# Reviewing a minibinder against a Comamonas DUF1877 family protein

An arginine stood out on the target, a DUF1877 family protein from Comamonas. It projected from a helix beside a patch of leucine, valine and isoleucine side chains, and in the starting model it met both acidic and aromatic residues of a 67-residue minibinder. All structures here were computed, and the binding outcomes are predictions drawn from them rather than measurements.

Target sequence: MSVQGLFYALPRHGLRALLVEPSGIDDYLQRHAEQGGPLAMLDQGSWWQQDMQRLSEIEAGVAVDGTLAQHCWAWPADLVTDSAQGLSAITATQLVQRMHAWQKAQDGMPPDIDALRYWVRRQAALRSFWQAAAQRRDAVLLYVV

Starting binder: MSDDDYDYEEAYNAAEIVFHFLLMYGLDNEAGIDEAMEKFSEDYPPGEVREMRKLIRELRREYRARQ

A model of the two together, with the target as the first chain:
Amino acid sequence: MSVQGLFYALPRHGLRALLVEPSGIDDYLQRHAEQGGPLAMLDQGSWWQQDMQRLSEIEAGVAVDGTLAQHCWAWPADLVTDSAQGLSAITATQLVQRMHAWQKAQDGMPPDIDALRYWVRRQAALRSFWQAAAQRRDAVLLYVV
Amino acid sequence: MSDDDYDYEEAYNAAEIVFHFLLMYGLDNEAGIDEAMEKFSEDYPPGEVREMRKLIRELRREYRARQ
Repeated sequence: MSVQGLFYALPRHGLRALLVEPSGIDDYLQRHAEQGGPLAMLDQGSWWQQDMQRLSEIEAGVAVDGTLAQHCWAWPADLVTDSAQGLSAITATQLVQRMHAWQKAQDGMPPDIDALRYWVRRQAALRSFWQAAAQRRDAVLLYVV
Repeated sequence: MSDDDYDYEEAYNAAEIVFHFLLMYGLDNEAGIDEAMEKFSEDYPPGEVREMRKLIRELRREYRARQ
């Protein structure tokens, strides 16, 4: 089943408040949108899990059970920084080797140019988002719908 | 209309990945570059594809000079 993954970068004190009372996540996200200062957000669509598997330098987030209808994972600011540092060390050769191995494990065939084209954009977006969040000393919240 | 609207850093990072892909499979020749750029042109801005092609050729030149 396809579920969409939305990554939000937010101030670390904001994450701390949400971890104490996860039922407030929807209101928090809506409040920032209404006040004209929206949080930085990245929509990775329904393929976000595969993206995360291929970029394992993004460490596992902490699951946050706010409601049965919504699943969230959180990265405190220190974990965001550590993950971003790992992402910065990945070379183009390593990314290609990783894509080759992952694609082969999935369907027994090496990647082609179409698979490469699709993946290049997605991994770049994730790396850029995490690096920018780390530079701001932000936390990250994954909101799965 | 504006095929020159693209992020240079994005173009460079993409070109680097594509070049190493082509290198890994022995496709770092003009035919391989042309095929890759034709595929990327399907949903990348034309200016970005043009810059990627130029960058891939530069990366190839630098790589071969070190061999």

The binder's first helix laid Ile17 and Phe21 against the nonpolar patch, while its second faced that arginine, Arg117, and the target's Asp114 and Arg121. Each step mutated the parent, meaning the best design so far.

## Step 1: E16D+M24F+F40Y

These mutations lowered predicted affinity and were dropped. In the parent, Glu16 touched target Ala92, Met24 lay against target Val96 and Gln97, and Phe40 met target Arg117 and Val120. None of the replacements held a steady contact. The binder shifted, and its His20 lost a hydrogen bond to target Thr93. Added bulk may have unseated it, though no mutation was tested alone.

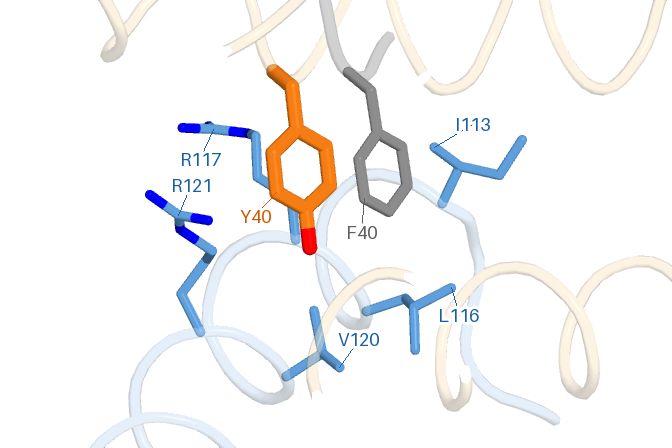
F40Y near target Arg117 and Val120, with the old side chain gray, the new one orange and target residues blue. Here and below, any dashes link polar atoms that lie close in one sampled model; only those that persist from model to model count as bonds in the text.

## Step 2: K39R

For K39R, the model expected binding to rise, and the variant became the parent. Like lysine, arginine at this second-helix position touched target Ile113, formed a salt bridge with Asp114 and made a backbone hydrogen bond to Arg117. Its broad guanidinium group may pair better with the carboxylate, but the contacts alone did not explain the gain.

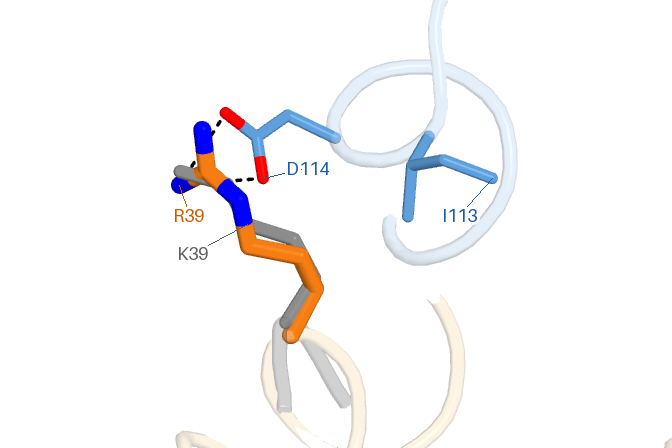
K39R beside target Ile113 and Asp114.

## Step 3: I17T+V18I+F21P

This variant was predicted to lose much of its affinity and was discarded. The original residues had covered the target's nonpolar patch, including Leu95, Val96 and Leu116, and the mutant could not be placed reliably. Proline probably disturbed the first helix while removing a large ring, although the other mutations may have contributed.

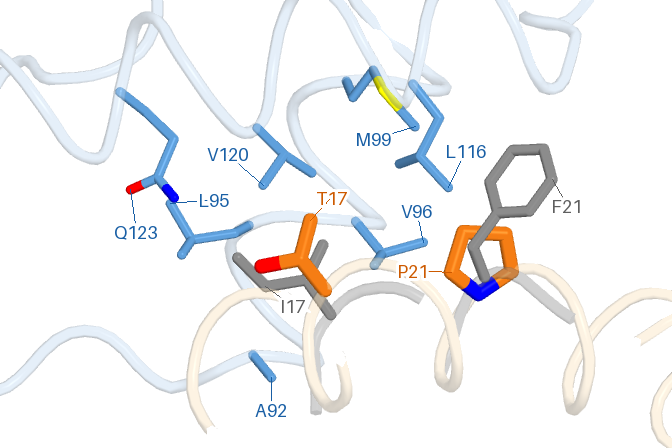
F21P and I17T overlaid on the parent's pose, near target Leu95, Val96 and Leu116.

## Step 4: I17M

Introducing I17M raised computed binding, and the mutation was carried forward. Methionine kept isoleucine's contacts with target Ala92, Leu95 and Val120 and also reached Val96 and Gln123. A longer, flexible, unbranched chain seemed to fit this space between target helices better. Elsewhere, binder Glu35 met target Ile113 and binder Asp43 gained a salt bridge to target Arg121, while binder His20 left target Ala92.

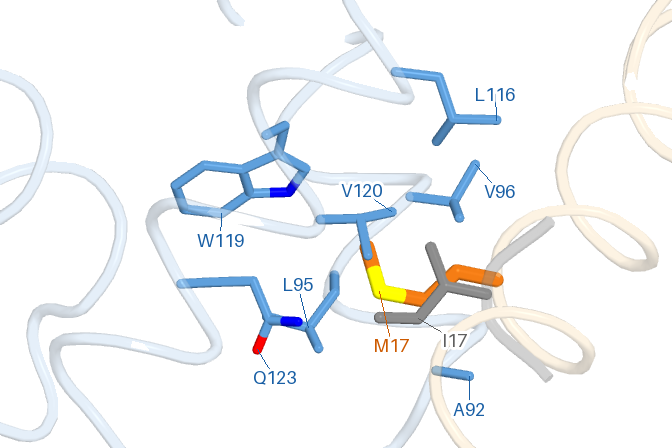
I17M among target Ala92, Leu95, Val96, Val120 and Gln123.

## Step 5: F40I

Where F40I was made, predicted affinity fell steeply, so Phe40 stayed. From the second helix, its ring had spanned target Ile113, Leu116, Arg117 and Val120. With isoleucine, no dependable binding arrangement emerged. Hydrophobicity alone was apparently insufficient without the ring's reach and flat face.

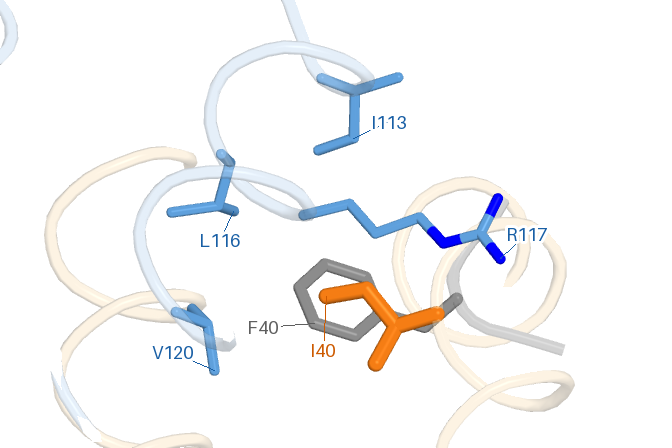
F40I with target Ile113, Leu116, Arg117 and Val120.

## Step 6: M24R

M24R left modeled affinity about unchanged, and the parent was retained. Methionine had rested on target Val96, Gln97 and His100, whereas arginine touched only His100 and hydrogen-bonded to it. Binder Asp43 also lost its salt bridge to target Arg121. The new bond may have offset these losses.

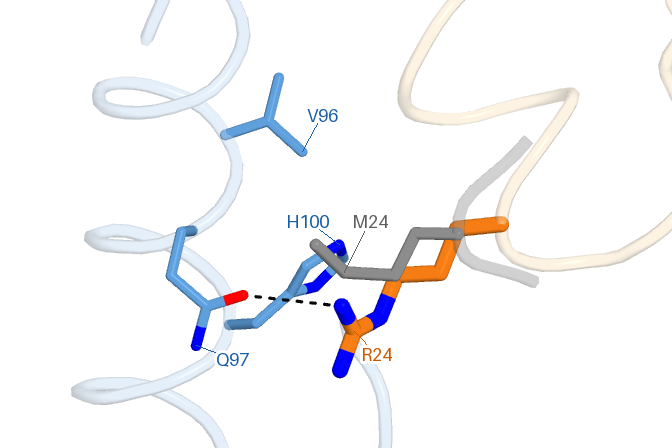
M24R near target Val96, Gln97 and His100.

## Step 7: E16G+M17F+F40D

For this combination, binding was expected to fall sharply, and it was set aside. The binder sat differently: Phe17 now met target Val96, Ile113, Leu116 and Arg117, largely the surface that Phe40 had covered. Gly16 made a backbone hydrogen bond to target Thr93, and Asp40 found no lasting partner. A short, charged side chain plausibly suited that nonpolar surface poorly, but its effect was not isolated.

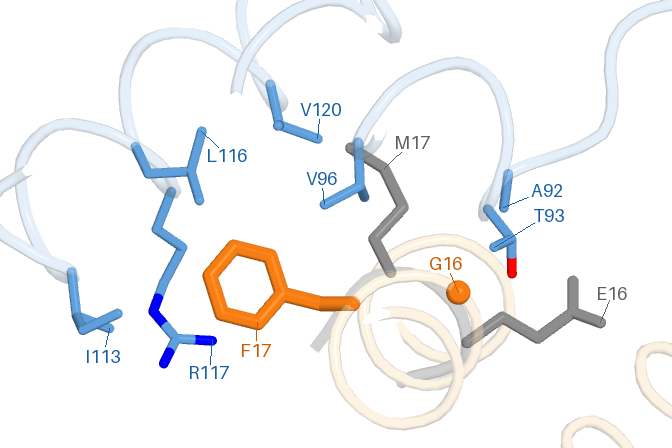
M17F and E16G with target Thr93, Val96, Ile113 and Leu116.

## Step 8: M17Y+A36N+R39K

This variant lost considerable predicted affinity and was not kept. Its placement on the target was uncertain. Tyrosine brought a rigid ring where flexible Met17 had fitted, asparagine added polar bulk where Ala36 had touched target Ile113, and lysine undid step 2. Any of these could have contributed.

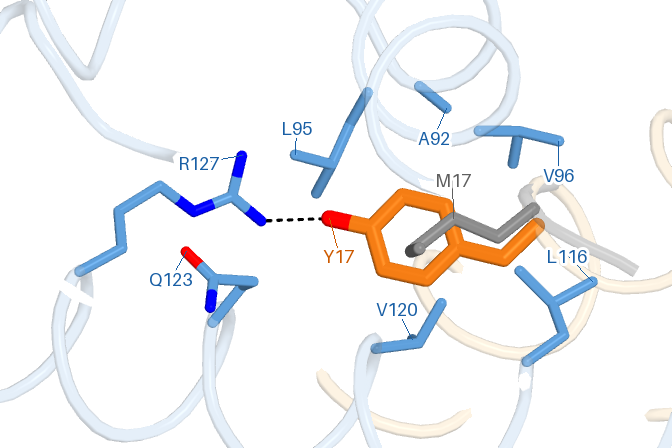
M17Y among target Leu95, Val96, Val120 and Gln123.

## Step 9: Y25H+R39W+D43E

Introducing these mutations greatly lowered computed binding, so the parent stood. Tyr25 had hydrogen-bonded to target His100, Arg39 had paired with target Asp114, and Asp43 with target Arg117 and Arg121. Tryptophan cannot form a salt bridge, and the other replacements changed the reach of polar groups. Without a trustworthy complex, those explanations remained tentative.

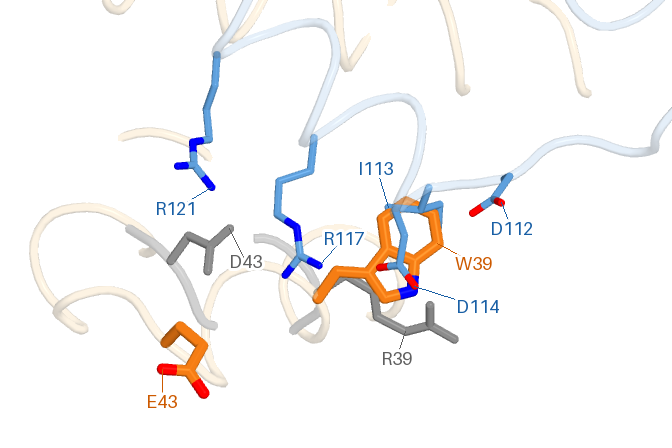
R39W and D43E superimposed on the parent's pose, near target Asp114, Arg117 and Arg121.

## Step 10: F21M+R39K+E42K

With these mutations, predicted affinity dropped a long way, and none was adopted. The model settled on no convincing complex. Phe21 had fitted against target Met99, Pro111, Asp112, Ile113 and Leu116, a surface methionine might cover less well. E42K also replaced a salt-bridge partner of target Arg117 with a positive charge, which was likely repelled.

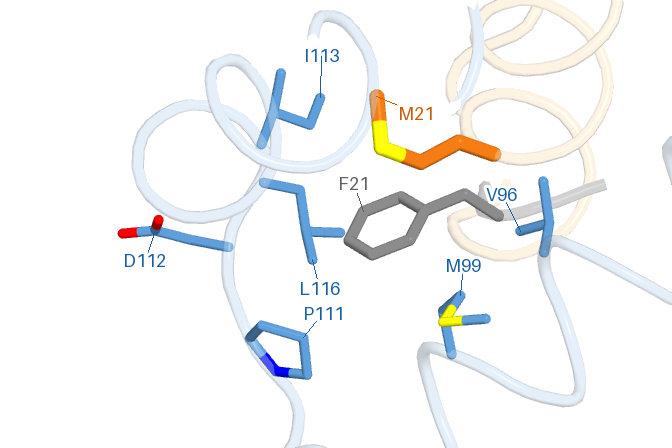
F21M beside target Met99, Pro111, Ile113 and Leu116.

## Step 11: M24K

M24K kept predicted affinity roughly level and did not displace the parent. Lysine touched target His100 but gave up Val96 and Gln97. Together with step 6, this suggested that position 24 tolerated long, positively charged side chains and that methionine's extra packing mattered little.

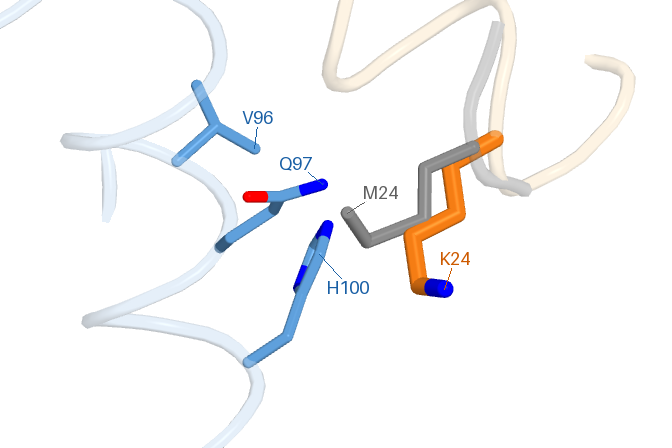
M24K near target Val96, Gln97 and His100.

## Step 12: E42P

For E42P, the model expected a large fall in binding, and Glu42 remained. Proline lost the salt bridge to target Arg117 and made no stable contact of its own. Binder Val18 also left target Leu116, and binder Asp43 lost its bridge to target Arg121. Since proline lacks a backbone amide hydrogen, distortion of the second helix may have compounded the loss of charge.

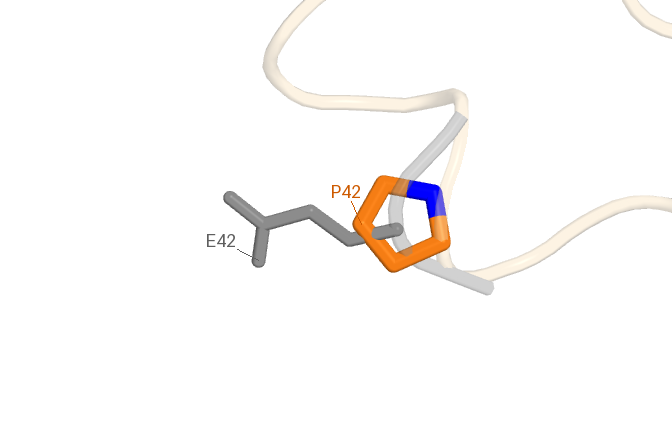
E42P with the parent laid onto the new pose and no target residue near enough to draw.

## Step 13: E16F+R39H+F40Y

This variant was computed to lose affinity heavily and was dropped. No reliable docking was found. Phenylalanine added bulk near target Ala92, while histidine, shorter than arginine and mostly neutral, probably weakened the pairing with target Asp114. F40Y added a hydroxyl to a closely packed ring but, as in step 1, could not be judged separately.

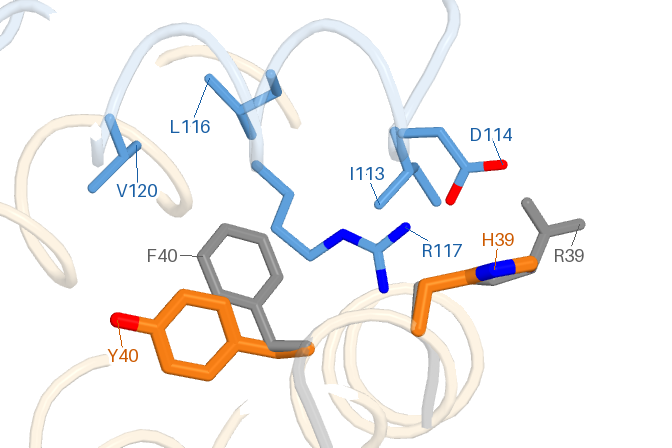
R39H and F40Y overlaid on the parent's pose, near target Ile113, Asp114 and Val120.

## Step 14: N13R+H20Q+Y44F

Introducing this set raised predicted binding, making it the new parent. Asn13 had only grazed target Gln123 and Arg127, whereas Arg13 hydrogen-bonded to the backbone of target Ile90, despite Arg127's like charge nearby. Gln20 preserved the hydrogen bond to target Thr93 and added contact with Val96. In a binder loop, Phe44 stayed against target Arg117 and Arg121 and also reached Val120. Binder Tyr25 lost contact with target Pro111. Each mutation offered a plausible benefit, but their contributions could not be separated.

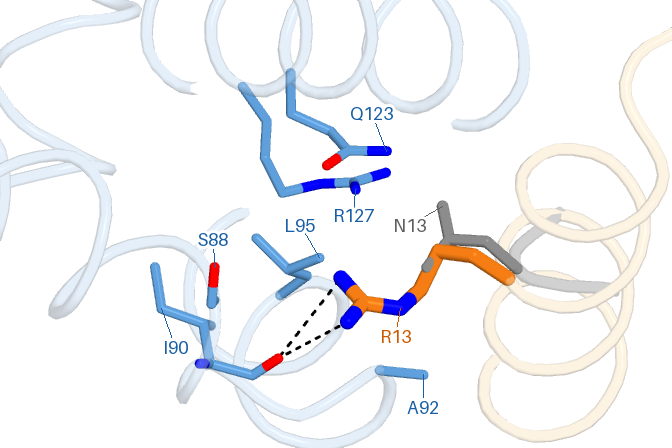
N13R near target Ile90, Gln123 and Arg127.

## Step 15: M17I

Where M17I was made, modeled affinity declined, so methionine was kept. Isoleucine still touched target Ala92, Leu95, Val120 and Gln123 but missed Val96. Binder Glu16 also left target Ala92, and binder Phe21 and Ala36 left target Ile113. This mirrored step 4 and suggested that position 17 influenced how both helices sat.

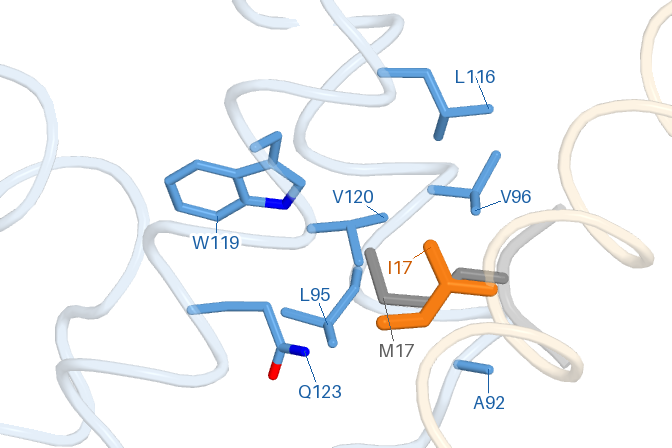
M17I among target Ala92, Leu95, Val96 and Val120.

## Step 16: Y25A+A36G+E42L

These mutations cut predicted affinity severely and were discarded. The binder's position became uncertain. Alanine removed the group that had hydrogen-bonded to target His100 and touched Pro110, glycine removed the methyl against target Ile113, and leucine could not form a salt bridge with target Arg117. Glycine may also have loosened the second helix.

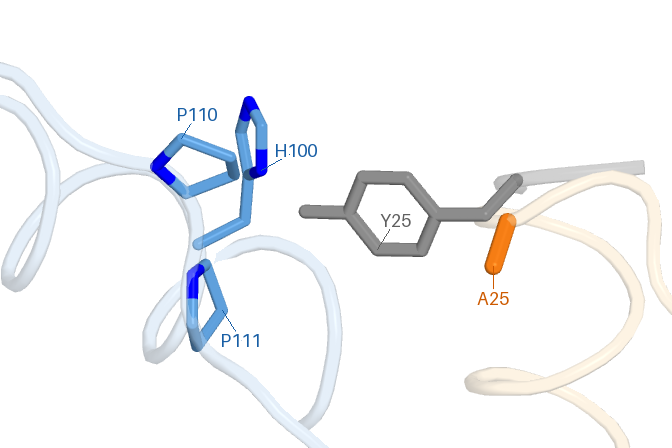
Y25A superimposed on the parent's pose, beside target His100, Pro110 and Pro111.

## The final design: N13R+I17M+H20Q+K39R+Y44F

The best design came from step 14. It was predicted to bind far better than the starting binder, with a confidently modeled interface.

Final binder: MSDDDYDYEEAYRAAEMVFQFLLMYGLDNEAGIDEAMERFSEDFPPGEVREMRKLIRELRREYRARQ

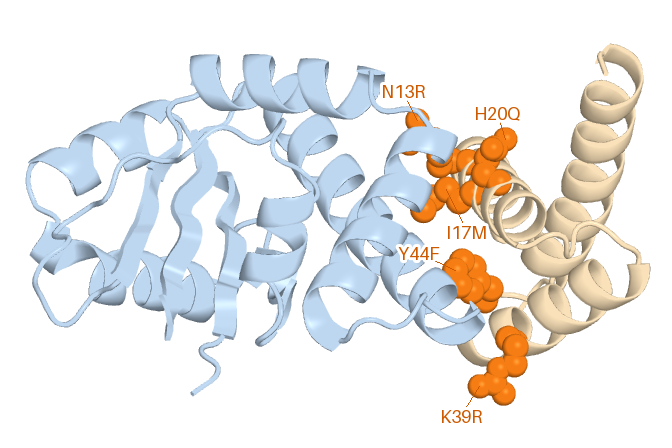
The final complex, with the target pale blue, the binder pale orange and side chains that differ from the start as orange spheres.

## What this target wants

The predictions favored a nonpolar core, with flexible methionine at binder position 17 between target Leu95, Val96 and Val120, and phenylalanine at 40 across target Ile113, Leu116 and Arg117. Single mutations supported both choices. Binder Phe21, Tyr25 and the small Ala36 extended the packing, although they were tested only in combinations.

Around that core, the models preferred complementary charges: arginine at 39 for target Asp114, and acidic residues at 42 and 43 for target Arg117. Binder Arg13, Gln20 and Phe44 were favored as a group, while position 24 accepted methionine, arginine or lysine.

The predictions argued most directly against isoleucine at 17 or 40 and proline at 42. With less certainty, they also disfavored aromatic rings at 17 or 39, tyrosine or aspartate at 40, replacing Phe21, and removing or reversing the negative charge at 42.